A binder to this site on a PadR family transcriptional regulator faces a mixed surface: it has to cover exposed aromatic and aliphatic side chains while accommodating the amides and charged groups around them. All structures and binding outcomes described here are computed predictions, not measurements.

Target sequence: MTINYTILGLLESGDRSGYDLKKVMQELDFLPWSGNNNQIYKALVFLLEEGLVENRTAHRDDGPSKKIYSITQLGKETLHSWAKETQPQLPEYKKLFLAQLAFAESEAVELLETYEILLKEQLAYHEEKLKRQFGFPKRNERESYIWQMLYQNLLDSYQCELTWADKMKEGLVKFHEDKSDK

Starting binder, 71 residues: RRRDDDDDDDEELDRLFNRADDRFFRALYRERRRRDDDDDDDDSSPETEEEYFEALDDALDDFLDRRKKRR

Co-folded model of the target and the binder:
Amino acid sequence: MTINYTILGLLESGDRSGYDLKKVMQELDFLPWSGNNNQIYKALVFLLEEGLVENRTAHRDDGPSKKIYSITQLGKETLHSWAKETQPQLPEYKKLFLAQLAFAESEAVELLETYEILLKEQLAYHEEKLKRQFGFPKRNERESYIWQMLYQNLLDSYQCELTWADKMKEGLVKFHEDKSDK
Amino acid sequence: RRRDDDDDDDEELDRLFNRADDRFFRALYRERRRRDDDDDDDDSSPETEEEYFEALDDALDDFLDRRKKRR
Repeated sequence: MTINYTILGLLESGDRSGYDLKKVMQELDFLPWSGNNNQIYKALVFLLEEGLVENRTAHRDDGPSKKIYSITQLGKETLHSWAKETQPQLPEYKKLFLAQLAFAESEAVELLETYEILLKEQLAYHEEKLKRQFGFPKRNERESYIWQMLYQNLLDSYQCELTWADKMKEGLVKFHEDKSDK
Repeated sequence: RRRDDDDDDDEELDRLFNRADDRFFRALYRERRRRDDDDDDDDSSPETEEEYFEALDDALDDFLDRRKKRR
């Protein structure tokens, strides 16, 4: 459901093939998209049936034809009503790793060190993707800034996790020293 | 219009997309493992992915055409 509005918004910024949609969406790692192309195409079926998008066949002299998807006027109205009227939702803080840590006992520091390595890898990966900004809607400077800041939220979230992990590790050292010989 | 016919169409769409999707995820998985190597990105060429998406476009058309003909 949530990717339907993302697809509408991407199509408002320009007509796209299903492959072009996939290429843009894979760069938007803050989206709740599984990476499953079937999810994109189920959304396209729904949007076509509801009259929110339409498609046409792009003709080619040599090779297979491809479909180009376009947002309709009803699609634009639906997208903008949703964006204006829907209340923001708080993020979820339901991570299995927190339960793992709660029961890790002497292994907690090693788990946190592993977590920090993973976070640093993700930070480096996503910083490079933000520099590329491949496929981000950028019809004007305001739109470009907004999409950059949406991606920055993901980066800031990873940094926040890293800061927290350092704090927890540092605190656990104190208890390790106290537990020695008992 | 019968409810059984609608259920069969939904299952057919799922089968069509899931089969093509399995092939795509296998190729994507191999491509992600190769990102640690400098020279292997071209083995999962954009042409192969474009052909996959053209098959998805065809499956989408076939599905929608079948729903129209049932009315």

The binder meets the target with two helices. Helix 1 lies near target Asn38 and Lys42, while helix 2 runs from target Tyr19 across Tyr41 to Leu48.

## Variant 1: F17V/D57E

Binder Phe17, in helix 1, rests against target Asn38, Tyr41 and Lys42. Binder Asp57, in helix 2, hydrogen-bonds to target Tyr41, Tyr69 and the Lys67 backbone. Replacing both is predicted to be severely damaging relative to the start. No reliable complex emerges, so lost ring packing and a displaced carboxylate are only possible explanations.

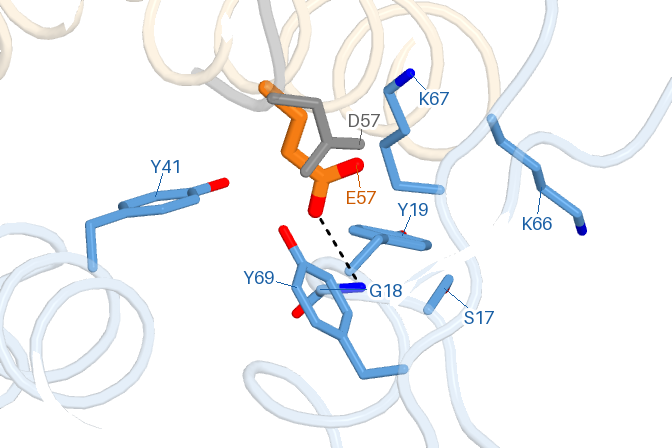
D57E near target Tyr41, Lys67 and Tyr69, with the old side chain gray, the new one orange and target residues blue. Here and below, any dashes link polar atoms that lie close in one sampled model; some don't hold up in repeat predictions, and the text doesn't count them.

## Variant 2: F17S/E49Q

Binder Phe17 becomes serine, and glutamine replaces binder Glu49, which hydrogen-bonds to target Tyr19 and pairs with Lys22. This is a poorer predicted binder than the start. Its placement is uncertain, though serine would presumably cover less surface than phenylalanine.

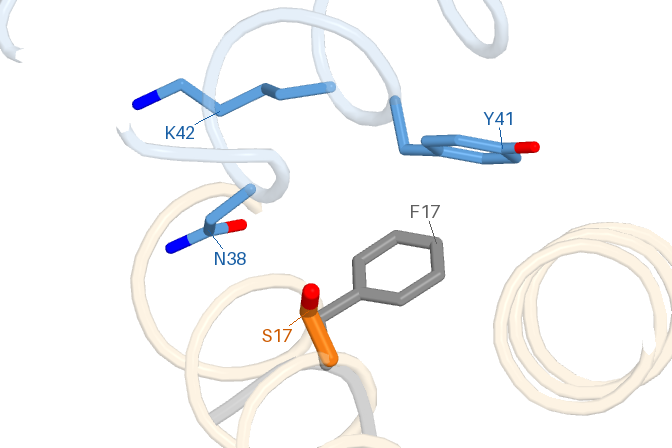
F17S beside target Asn38, Tyr41 and Lys42.

## Variant 3: D21N/E54S

Binder Asp21, in helix 1, grazes target Asn38, and binder Glu54, in helix 2, lies against target Pro64. The pair is predicted to be strongly advantageous and is carried forward. Asn21 hydrogen-bonds to target Asn38, while Ser54 keeps the proline contact and bonds to the target Ser65 backbone. Binder Tyr52 gains a hydrogen bond to target Asn37. Together, these bonds may outweigh the lost salt bridge to target Lys22 and reduced packing against Tyr19.

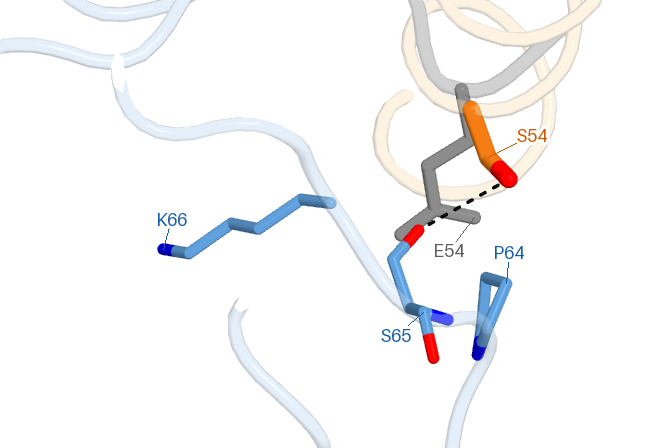
E54S beside target Pro64, Ser65 and Lys66.

## Variant 4: D10E/L56K

Binder Asp10 forms a salt bridge with target Lys42, and binder Leu56 contacts target Tyr41. The variant is a poorer predicted binder than the best design so far. Glu10 retains the bridge and Lys56 bonds to target Asn38, but binder Asn21 and Tyr52 lose their hydrogen bonds. The lysine may disturb this network of amides.

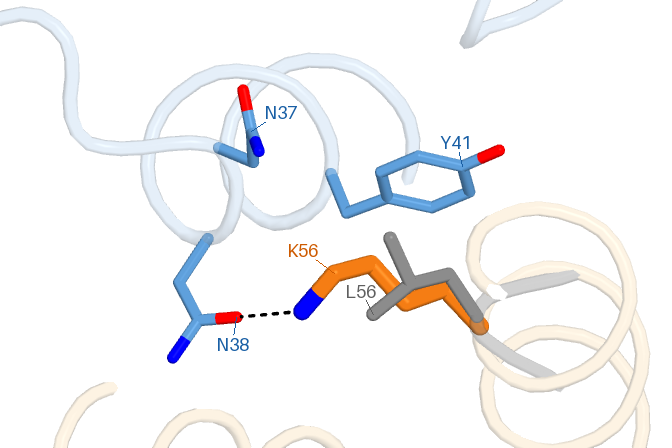
L56K near target Asn37, Asn38 and Tyr41.

## Variant 5: D10F/F53L

Binder Asp10 pairs with target Lys42, while binder Phe53, in helix 2, nestles among target Gly18, Tyr19, Lys22, Asn37 and Tyr41. Substituting both is predicted to be highly damaging. There is no dependable pose to show whether losing the charge or the ring matters more.

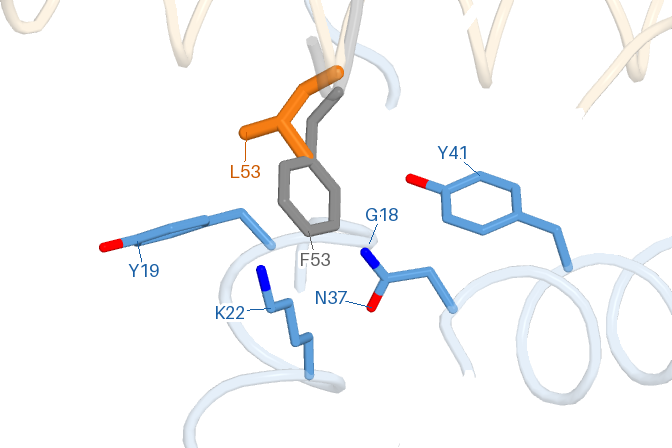
F53L among target Gly18, Tyr19, Lys22, Asn37 and Tyr41.

## Variant 6: F17L/N21H

Binder Phe17 and Asn21 both meet target Asn38, through packing and a hydrogen bond respectively. The substitutions are predicted to be tolerated, without gain, and are not kept. Leu17 still touches target Asn38 and Tyr41, whereas His21 makes no lasting contact. Leucine seems to supply enough nonpolar bulk, and the Asn21 bond appears dispensable here.

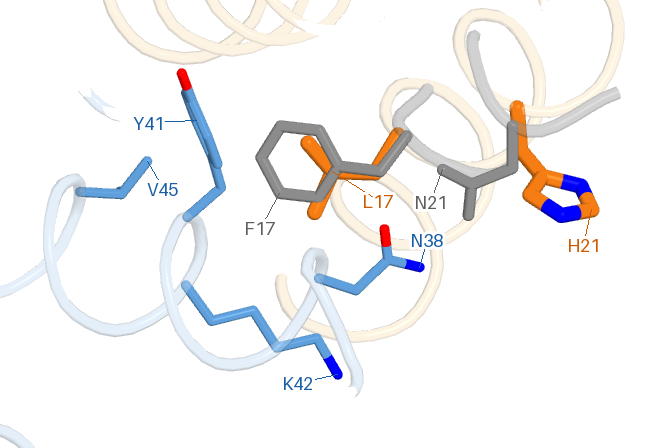
F17L/N21H near target Asn38, Tyr41, Lys42 and Val45.

## Variant 7: D14R/E50Q

Binder Asp14 and Glu50 form salt bridges with target Lys42 and Arg60, respectively. Replacing these acids is predicted to be damaging. Arg14 finds no stable partner, and Gln50 only brushes target Arg60 and Pro64. Weaker charge complementarity is a likely cause.

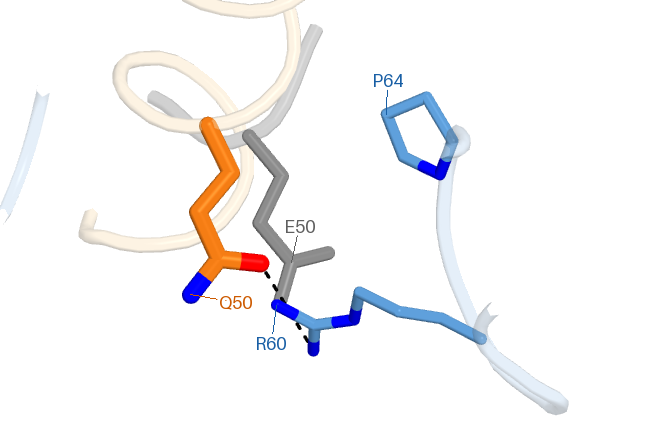
E50Q beside target Arg60 and Pro64.

## Variant 8: F53L/D57E

Binder Phe53 and Asp57 both engage target Tyr41, the ring by packing and the acid also by hydrogen bonding. The variant is a much poorer predicted binder than the best design so far. Glu57 preserves the aspartate's contacts, but Leu53 no longer reaches target Gly18 or Lys22, and binder Glu49, Tyr52 and Ser54 lose hydrogen bonds. An underfilled pocket, a helix shifted by the longer acid, or both could be responsible.

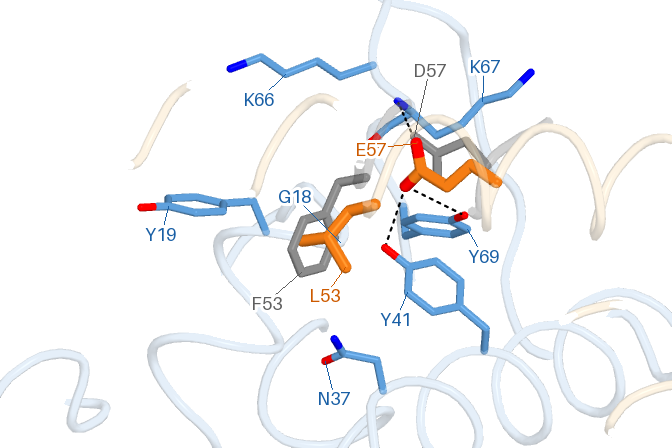
F53L/D57E near target Tyr19, Tyr41, Lys67 and Tyr69.

## Variant 9: E49I/D61E

In helix 2, binder Glu49 hydrogen-bonds to target Tyr19, and binder Asp61 pairs with target Lys67. The combination is predicted to be advantageous and joins D21N/E54S in the best design so far. Ile49 lies against the tyrosine, while Glu61 keeps the salt bridge, packs along the lysine and bonds to target Asn55. Nonpolar contact with the ring and the acid's longer reach may both help.

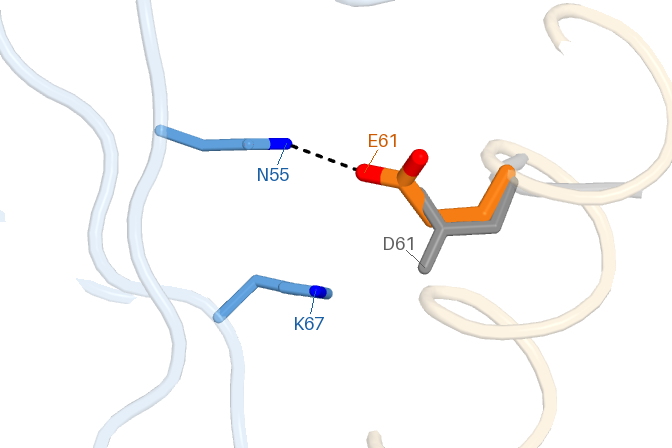
D61E beside target Asn55 and Lys67.

## Variant 10: E11A/D65E

Neither binder Glu11, in helix 1, nor binder Asp65, in helix 2, makes persistent contact with the target. The substitutions are predicted to be tolerated but are not retained. The new side chains also stay clear, which probably explains the unchanged outcome.

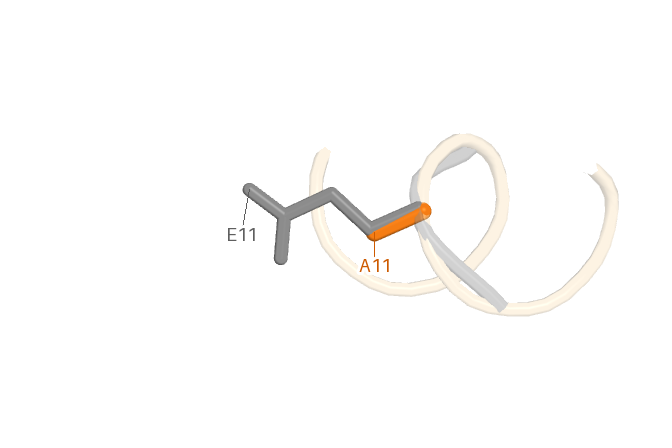
E11A, with no target residue close enough to draw.

## Variant 11: F17L/E50A

Leucine again replaces binder Phe17 beside target Tyr41, and alanine replaces binder Glu50, which contacts target Arg60 and Pro64. This is a comparable predicted binder, and the best design so far stands. Leu17 loses touch with target Lys42, and Ala50 contacts only the proline, suggesting that the bridge to target Arg60 is optional.

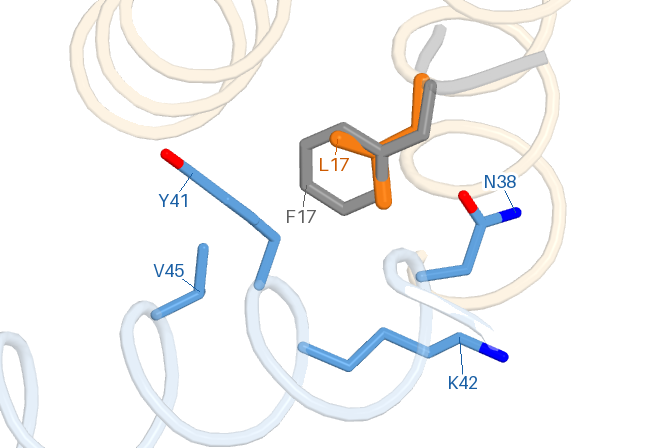
F17L beside target Asn38, Tyr41, Lys42 and Val45.

## Variant 12: D14Q/F17H

Binder Asp14 bonds to target Asn38 and pairs with Lys42, and binder Phe17 lies against both. These substitutions are predicted to be strongly damaging. Gln14 merely skims the asparagine, His17 touches target Asn38 and Tyr41, and neither engages the lysine. Variants 7 and 11 point toward the loss of Asp14 as a cause, although histidine's polarity may contribute.

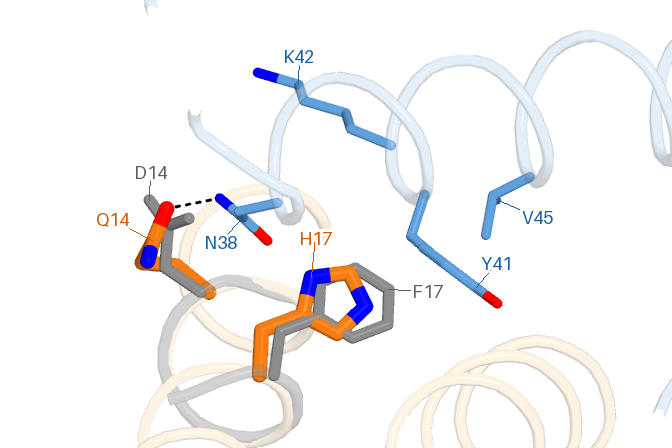
D14Q/F17H near target Asn38, Tyr41, Lys42 and Val45.

## Variant 13: E50S/L64E

Binder Glu50 pairs with target Arg60, and binder Leu64, late in helix 2, covers target Leu48 and Glu49. The variant is a far poorer predicted binder. Ser50 hydrogen-bonds to the arginine, but Glu64 sits close to the like charge of target Glu49, and binder Glu61 loses its bond to target Asn55. Since alanine at binder position 50 is tolerated in variant 11, repulsion and lost packing at position 64 are the likelier causes.

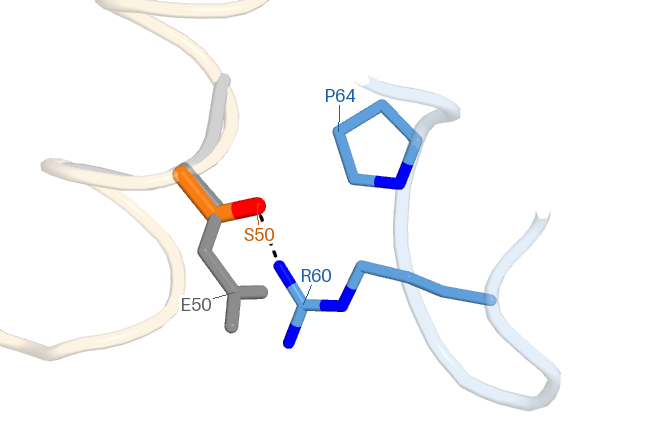
E50S beside target Arg60 and Pro64.

## Variant 14: L60F/L64I

Binder Leu60 sits among target Tyr41, Leu44, Val45, Leu48 and Tyr69, with binder Leu64 one turn along, also against Leu48. Changing both is predicted to be severely damaging. The binder cannot be placed reliably, but both substitutions remain hydrophobic, suggesting that this patch is sensitive to shape.

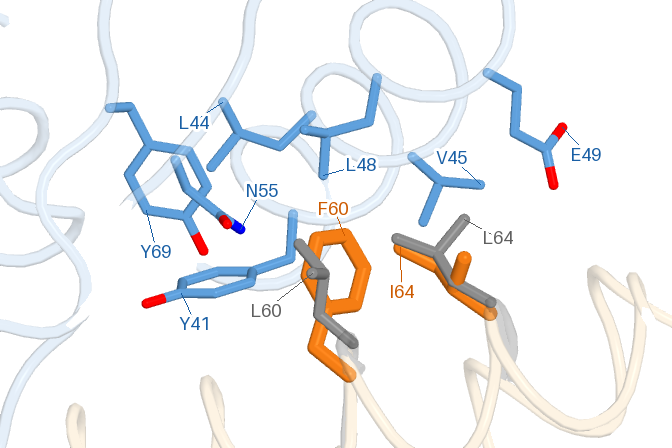
L60F/L64I near target Tyr41, Leu44, Val45, Leu48 and Glu49.

## Variant 15: F17L/R67K

Binder Phe17 contacts target Asn38, Tyr41 and Lys42, while binder Arg67 forms a salt bridge with target Glu49. The pair is predicted to be tolerated and is not adopted. Leu17 retains the asparagine and tyrosine contacts, and Lys67 maintains the bridge, so either cation seems adequate.

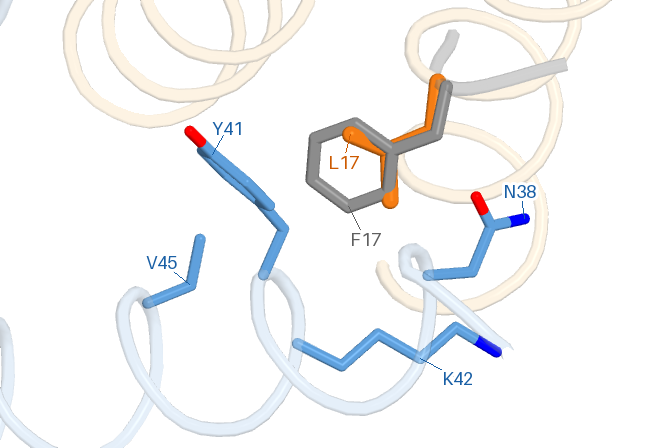
F17L near target Asn38, Tyr41, Lys42 and Val45.

## The final design and the site's preferences

The best design overall is variant 9, which carries D21N/E49I/E54S/D61E. It is a much better predicted binder than the start, with a confidently modelled interface.

Final sequence: RRRDDDDDDDEELDRLFNRANDRFFRALYRERRRRDDDDDDDDSSPETIEEYFSALDDALEDFLDRRKKRR

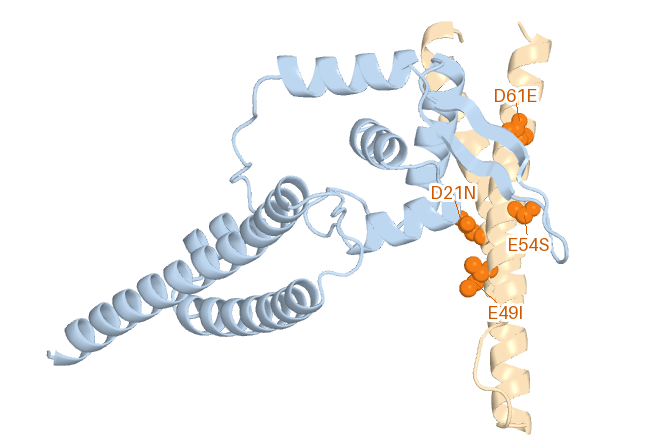
The final complex, with the target pale blue, the binder pale orange and the substituted side chains as orange spheres.

Because the substitutions come in pairs, preferences at single positions are inferences. The predictions favor a helix 2 core of aromatic Phe53 between target Tyr19 and Tyr41, short acidic Asp57 bonded to target Tyr41 and Tyr69, and leucines at binder positions 60 and 64 over the patch around target Leu48. In helix 1, they favor an acid at position 14 facing target Lys42, and phenylalanine or leucine at binder position 17.

Around this core, they favor binder Ser54 near the target backbone together with Asn21, and binder Ile49 against target Tyr19 together with a Glu61 long enough to reach target Asn55. Binder positions 11, 21, 50 and 65 appear permissive, and position 67 accepts arginine or lysine.

The changes to avoid, on these predictions, are shrinking binder Phe53, lengthening Asp57, reshaping Leu60 and Leu64 together, and removing the acid at position 14. Small or polar residues at binder position 17, lysine at 56 and an acid at 64 likewise appear only in poorer predicted binders.